# Designing a minibinder for a GntR-type domain

The starting design is a helical minibinder of 83 residues that lies against an HTH gntR-type domain-containing protein from Eubacteriales.

Target sequence: MIALDFQSRVPIYEQLVNGIIRLRILGVLTPDEQLPAVRSLAVTLAINPNTVQKAYQLLEEQQIIYSLPGKGSFIKPLENQKLLEMKETSERLKKAAVNAFEKGLPLGESLQIIHEAYERGMKYD

Starting design: PTLEERIDAILEDYIAEQFRKLMRAGVSTTRLLGIVLGLMNYEEKKAERLGLSEEALQRAYARTARAYREAKAEVDEERRRAQ

The two are predicted to dock like this:
């Protein structure tokens, strides 16, 4: 079973970041739970440790995890579930945009679609 | 329950049992998380191939997560009682 899509245009480290955020939202990873060591996860996923390290760095910068020197990295307690849901929603939008580009939809047309979708939502709020 | 709901429950129970077996066998948390990520990637690829809705994909993610959480809770309780 392949945990990551090596054929995707989405960088591997970004896939890992998004996967960990999803696991946190869904309760697979719980507050203060220790994440696997970088090298252990890299072996398990068959990827470069530098890729896992970059993913963990980004997760820390986004305040999804925290690190304790000599002890490892841990899931930061949920302070704002809305923020995590917005990050996941943003990733889905990005993925749709990449697919639109691959299918040849012009950028201007994509922007118009998004604009109209937001206008429709605002009218019914 | 609908046929879809019954199939979903059967799949969840099957997945949870596989996680319980792995946890009882001492498979590391690192390996278990890799397996969860793999199952979710599999569901994503399946949804793309079959043209399933975003809602169907989110239900599949949730099923995997519930199965993992339920398996972990059960095994953790067993270990606590054995101490």
């Amino acid at each position: 079973m392949i945990a990551l899509d090596f054929q995707s245009r989405v960088p591997i480290y970004e896939q890992l970041v998004n996967g960990i955020i999803r696991l946190r939202i869904l309760g697979v990873l719980t507050p203060d739970e220790q994440l696997p060591a970088v090298r252990s996860l890299a072996v398990t996923l068959a990827i470069n440790p530098n890729t896992v390290q970059k993913a963990y760095q980004l997760l820390e910068e986004q305040q999804i995890i925290y690190s304790l020197p000599g002890k490892g990295s841990f899931i930061k307690p949920l302070e704002n579930q809305k923020l995590l849901e917005m990050k996941e929603t943003s990733e889905r939008l990005k993925k749709a945009a990449v697919n639109a580009f691959e299918k040849g939809l012009p950028l201007g047309e994509s922007l118009q679609i998004i604009h109209e979708a937001y206008e429709r939502g605002m009218k019914y709020d | 329950p609908t046929l879809e709901e019954r199939i979903d429950a059967i799949l969840e129970d099957y997945i949870a049992e596989q996680f319980r077996k792995l946890m009882r066998a001492g498979v590391s948390t690192t390996r278990l998380l890799g397996i969860v990520l793999g199952l979710m990637n599999y569901e994503e690829k399946k949804a793309e191939r079959l043209g399933l809705s975003e809602e169907a994909l989110q239900r599949a993610y949730a099923r995997t997560a519930r199965a993992y959480r339920e398996a972990k809770a059960e095994v953790d309780e067993e270990r606590r009682r054995a101490q």

The binder's second helix runs across target Leu23, reaching from the area around Pro36 to the target's N-terminus. Its third helix covers target Arg22 and Leu26 through Val28. All structures and binding effects here are computed, not measured. Each design mutates the parent sequence, meaning the best binder so far.

## L37K

Q: Binder Leu37, in helix 2, rests against target Gly19 and Leu23. What does lysine do here?

A: It is predicted to impair binding severely. No reliable pose emerges, probably because a charge is costly to bury against this nonpolar surface.

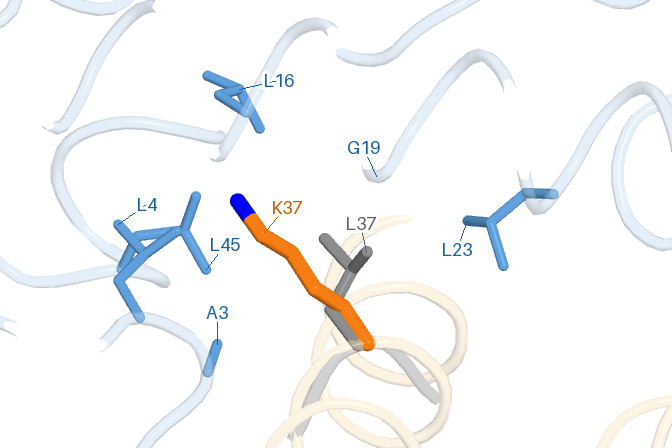
L37K overlaid on the earlier pose, with the old side chain gray, the new one orange, and target residues, including Gly19 and Leu23, blue. These views use one predicted model apiece and draw its polar contacts as dashes; only those that persist from model to model count as bonds in the text.

## A65N

Q: In helix 3, binder Ala65 meets target Leu26. How does asparagine compare?

A: The mutation is predicted to be strongly deleterious. The binder cannot be placed with confidence, suggesting that a larger, polar group fits poorly against the leucine.

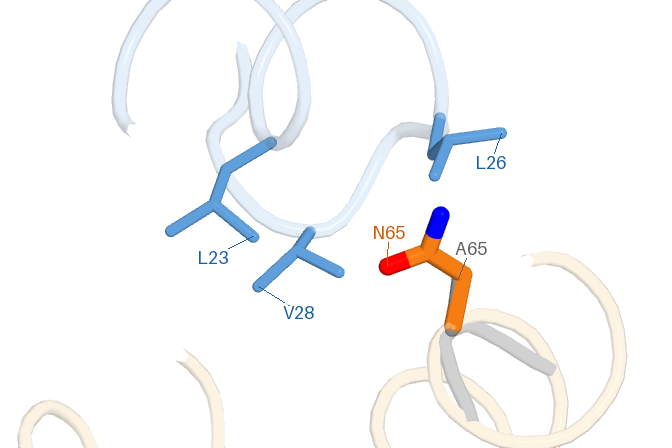
A65N overlaid on the earlier pose, near target Leu23, Leu26 and Val28.

## Y61L

Q: Binder Tyr61, also in helix 3, lies against target Arg22. What happens with leucine?

A: Leucine is predicted to improve binding, and this design becomes the parent sequence. Leu61 still meets Arg22, while binder Val36 gains target Leu23 and Val28, and binder Met40 gains target Leu26. The smaller side chain may let helix 2 settle closer.

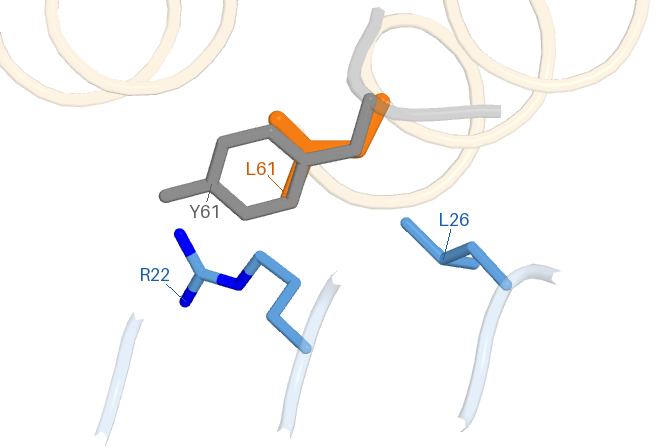
Y61L beside target Arg22 and Leu26.

## T30V

Q: Binder Thr30, in helix 2, touches target Pro36, Ser40, Leu41 and Thr44. What if valine replaces its hydroxyl with a methyl?

A: This is expected to reduce affinity sharply. Val30 loses Ser40, and farther along the binder, Asn41 loses its hydrogen bond to target Ile2, Tyr42 leaves target Met1, and Lys45 fits less closely against target Asp5. Binder Glu44 gains a salt bridge to target Arg92. The hydroxyl may help align the whole helix.

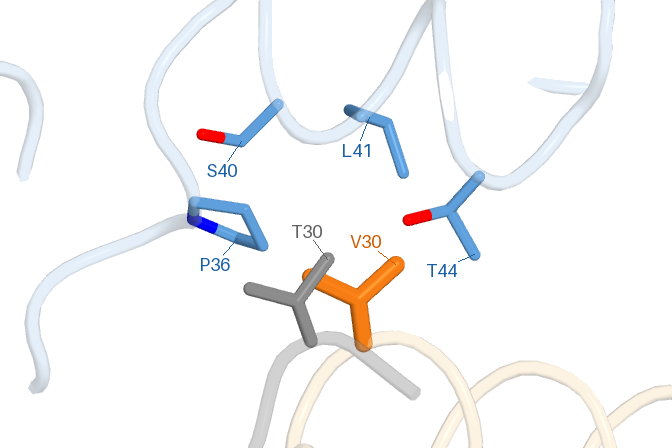
T30V among target Pro36, Ser40, Leu41 and Thr44.

## M23I/L33F/Y42R

Q: Binder Met23, in helix 1, has no lasting target contact. In helix 2, Leu33 touches target Leu29 and Pro36, and Tyr42 touches target Met1. How does M23I/L33F/Y42R fare?

A: The combination is predicted to be deleterious. Phe33 adds target Ile20, Leu23, Leu35 and Leu41, but binder Ile23 and Arg42 find no steady partner. Binder Val36 loses target Leu23, and binder Met40 loses target Arg22. These losses may outweigh the ring's wider reach, though no single mutation can be blamed.

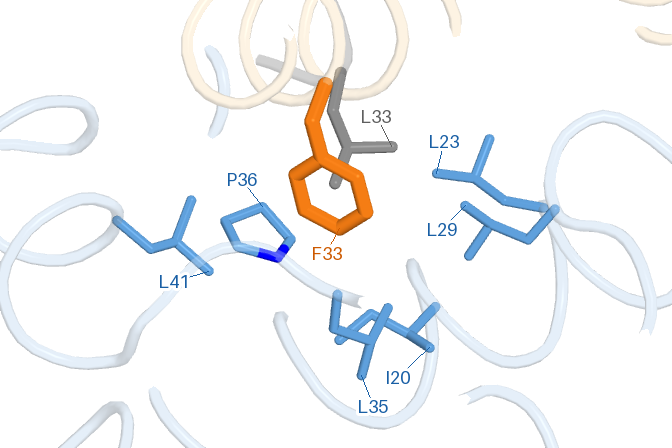
L33F among target Ile20, Leu23, Leu29, Leu35, Pro36 and Leu41.

## L11K/M40W/A62D

Q: Binder Met40, in helix 2, contacts target Arg22, Leu23 and Leu26. Binder Leu11 (helix 1) and Ala62 (helix 3) make no steady target contact. What does L11K/M40W/A62D do?

A: It is expected to enhance affinity, and all three mutations enter the parent sequence. Trp40 keeps methionine's partners and adds target Val28, which binder Val36 releases. Asp62 grazes target Leu26, and Lys11 stays unengaged. The broad indole plausibly covers the nonpolar patch better, but its contribution is not isolated.

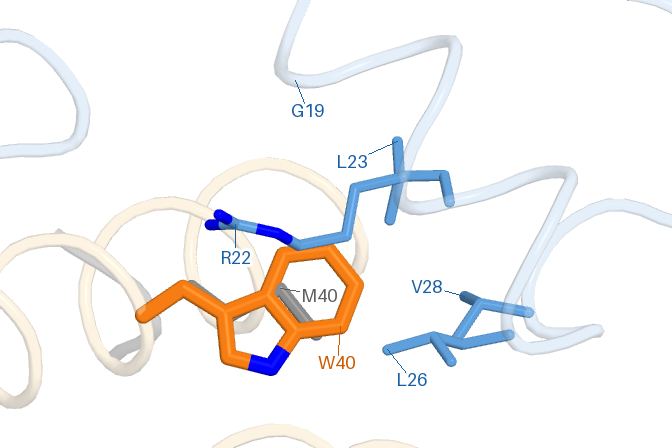
M40W with target Arg22, Leu23, Leu26 and Val28.

## L33K

Q: Binder Leu33 now sits among target Leu23, Leu29 and Pro36. What follows from lysine?

A: A large reduction in affinity is expected, with no dependable pose. This hydrophobic pocket probably cannot compensate a charge for losing its water.

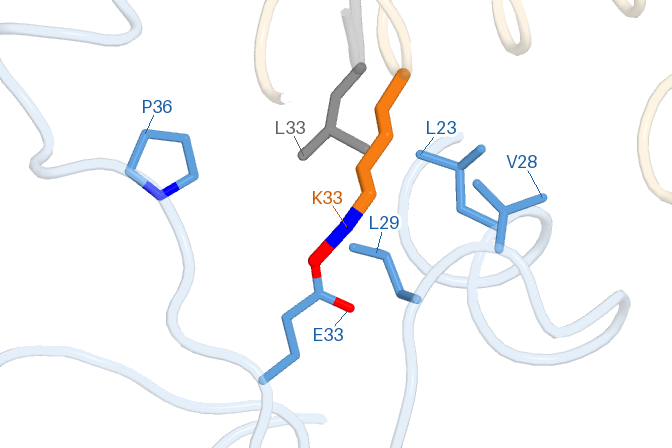
L33K near target Leu23, Leu29 and Pro36.

## L61Y

Q: Binder Leu61 contacts target Arg22. What happens if tyrosine returns?

A: The reversal is predicted to be beneficial and is carried forward. Tyr61 keeps the Arg22 contact, while binder Trp40 loses target Val28, so the contacts do not explain the gain. Since leucine ranks higher in the starting background, the preference may depend on the intervening mutations.

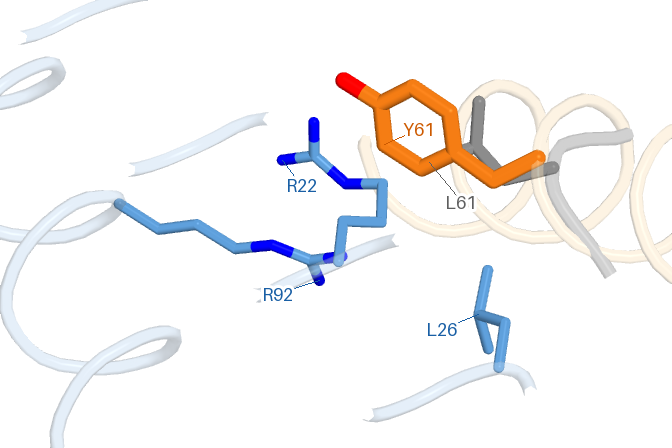
L61Y beside target Arg22, Leu26 and Arg92.

## L37M

Q: Binder Leu37 now touches target Ala3, Gly19 and Leu23. How does methionine, also nonpolar, compare?

A: It is predicted to impair binding. Met37 keeps Ala3 and Leu23 but loses Gly19. Leucine's branched shape seems to fill the space over the glycine better than a flexible chain does.

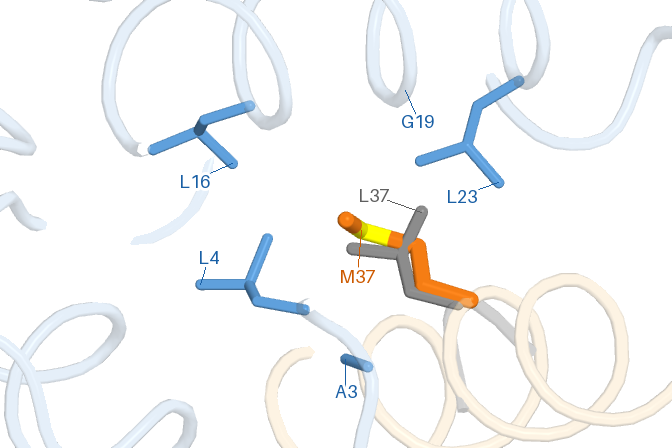
L37M with target Ala3, Gly19 and Leu23.

## N41E

Q: Binder Asn41, in helix 2, hydrogen-bonds to the backbone of target Ile2 and touches Ala3. What is the effect of glutamate?

A: The predicted effect is strongly deleterious, and the binder's placement becomes uncertain. Unlike an amide, a carboxylate cannot donate a hydrogen bond, and the longer chain may also miss the backbone.

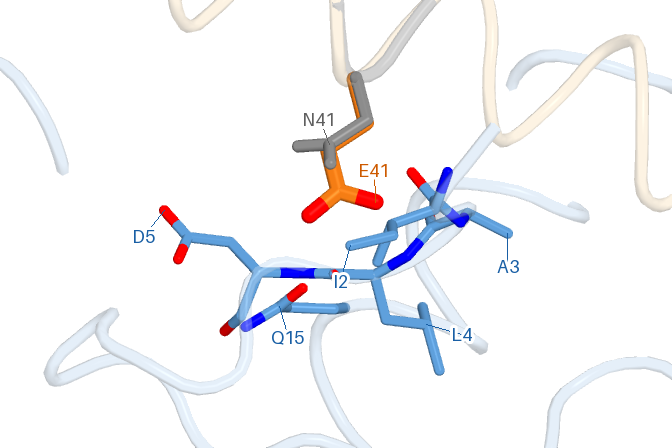
N41E overlaid on the earlier pose, near target Ile2, Ala3 and Asp5.

## Y61W

Q: Binder Tyr61 again lies against target Arg22. How does a larger ring fare?

A: Tryptophan is expected to reduce affinity greatly. No convincing complex results, perhaps because a site that accommodates leucine or tyrosine lacks room for an indole.

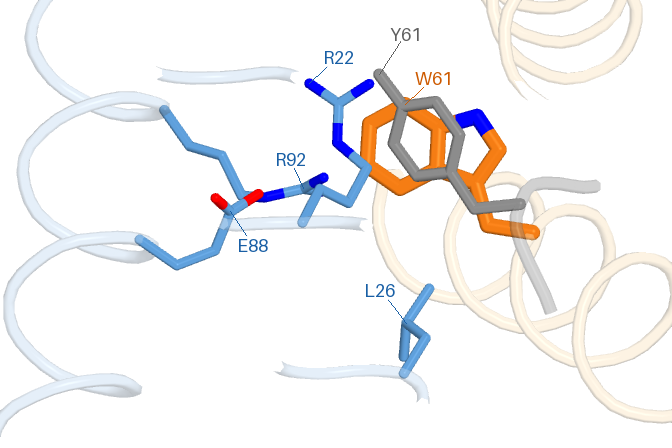
Y61W near target Arg22, Leu26, Glu88 and Arg92.

## R69N

Q: Binder Arg69, in helix 3, hydrogen-bonds to the backbone of target Leu26 and contacts Gly27. What changes with asparagine?

A: Binding is predicted to be badly impaired. Asn69 only brushes target Leu26, Gly27 and Val28, and is probably too short to make the bond. Binder Leu37 also loses target Ala3, and binder Asn41 its bond to target Ile2.

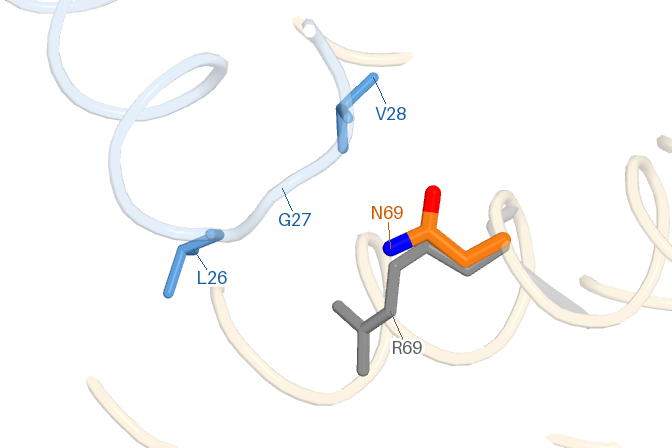
R69N near target Leu26, Gly27 and Val28, with the old binder overlaid on the new pose.

## T29I

Q: Binder Thr29, in helix 2, lightly contacts target Glu33. What does isoleucine do?

A: It is predicted to be neutral, so the parent sequence stays. Ile29 likewise just skims Glu33, suggesting a peripheral position. A salt bridge appears between binder Glu54 and target Arg92 without evident benefit.

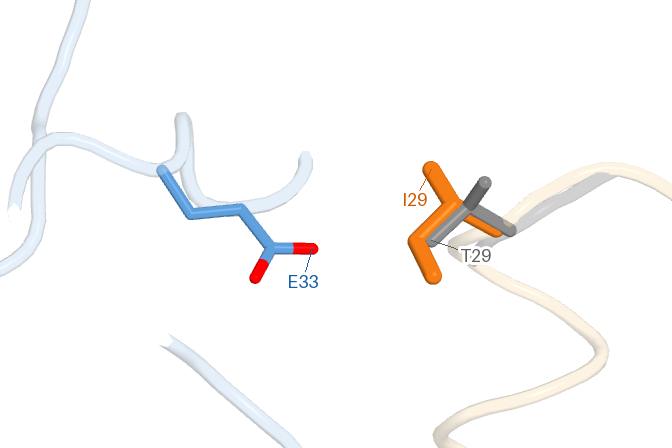
T29I beside target Glu33.

## A65R

Q: Binder Ala65 still faces target Leu26. What if it becomes arginine?

A: Arginine is predicted to be highly deleterious, leaving no trustworthy pose. As with asparagine, extra bulk and polarity probably disrupt a close nonpolar fit.

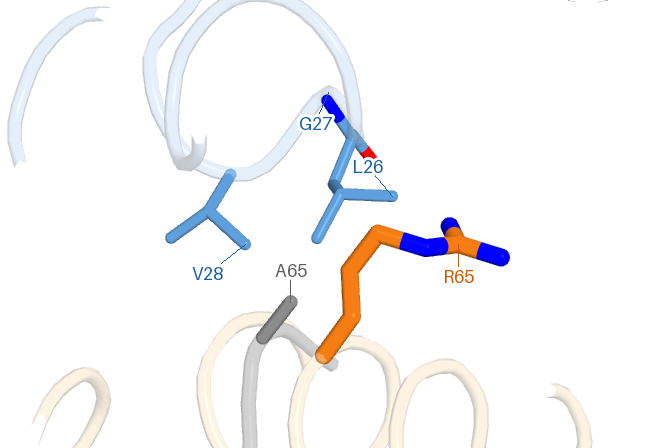
A65R near target Leu26, Gly27 and Val28.

## Y68K

Q: Binder Tyr68, in helix 3, leans on target Val28. How does lysine compare?

A: Expected affinity falls steeply, and the bound arrangement is unresolved. A thin, charged chain likely cannot replace the ring's cover over the valine.

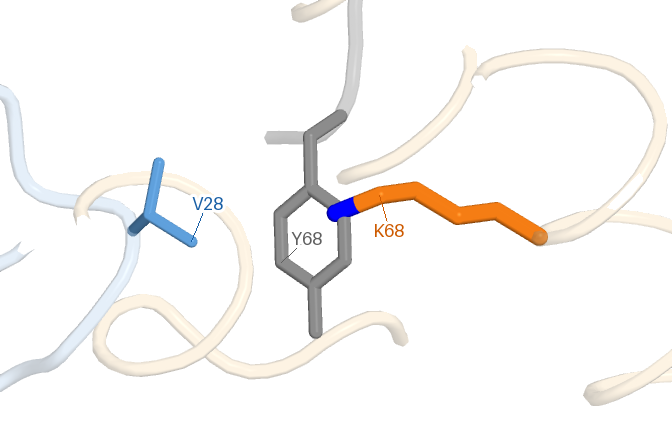
Y68K overlaid on the earlier pose, beside target Val28.

## E44K

Q: Binder Glu44, in helix 2, forms a salt bridge with target Lys95 in the starting design and with target Arg22 now. What does reversing its charge do?

A: This mutation is predicted to impair binding heavily. No clear pose is found, plausibly because attraction to these basic residues turns into repulsion.

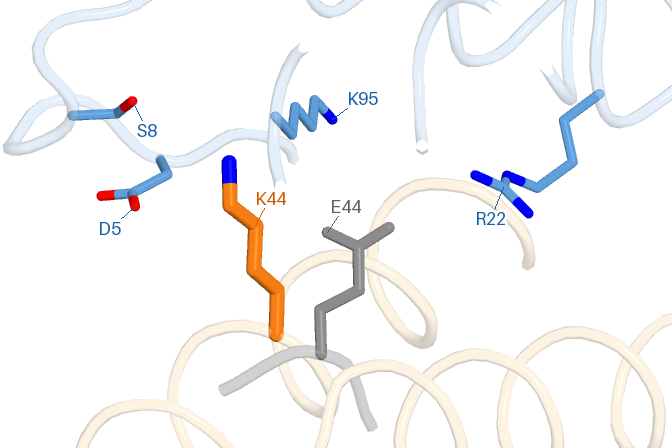
E44K with target Asp5, Ser8, Arg22 and Lys95.

## L37K/G38S/Y61L

Q: Binder Leu37 contacts target Ala3, Gly19 and Leu23, its neighbor Gly38 grazes target Met1 through Ala3, and binder Tyr61 meets target Arg22. How does L37K/G38S/Y61L fare?

A: Together the mutations are predicted to be strongly deleterious, with no reliable placement. Lysine at 37 may suffice, given its effect alone in the starting design, but the contributions cannot be separated here.

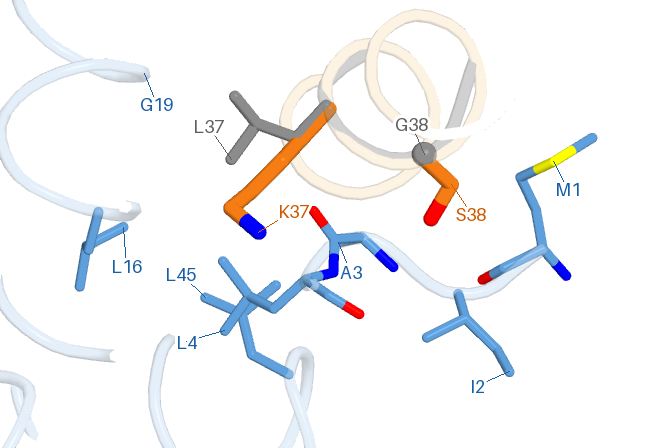
L37K/G38S overlaid on the earlier pose, near target Met1, Ile2, Ala3 and Gly19.

## What this target wants

The best design is the one produced by L61Y. It differs from the start by L11K/M40W/A62D and is predicted to bind far better, with a confidently modelled interface.

Final design: PTLEERIDAIKEDYIAEQFRKLMRAGVSTTRLLGIVLGLWNYEEKKAERLGLSEEALQRAYDRTARAYREAKAEVDEERRRAQ

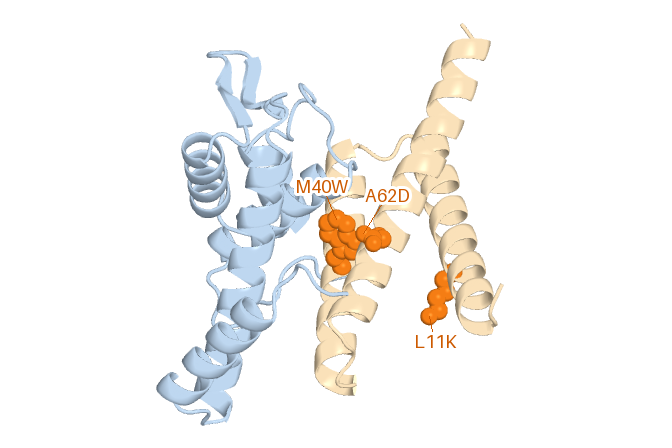
The final complex, with the target pale blue, the binder pale orange, and side chains that differ from the start as orange spheres.

The predictions favor a hydrophobic center over target Leu23, Leu26 and Val28. On the binder, that means leucines at 33 and 37, a small alanine at 65, tyrosine at 68, and tryptophan at 40, at least alongside Lys11 and Asp62. Position 61 prefers tyrosine or leucine depending on the background.

Around this center, they favor keeping binder Thr30 near target Ser40, binder Asn41 and Arg69 bonded to the target backbone, and an acidic Glu44 facing target Arg22. They disfavor lysine at 33, 37, 44 or 68, larger polar residues at 65, and tryptophan at 61. Even conservative mutations at 30 and 37 are predicted to cost affinity, while peripheral position 29 tolerates isoleucine.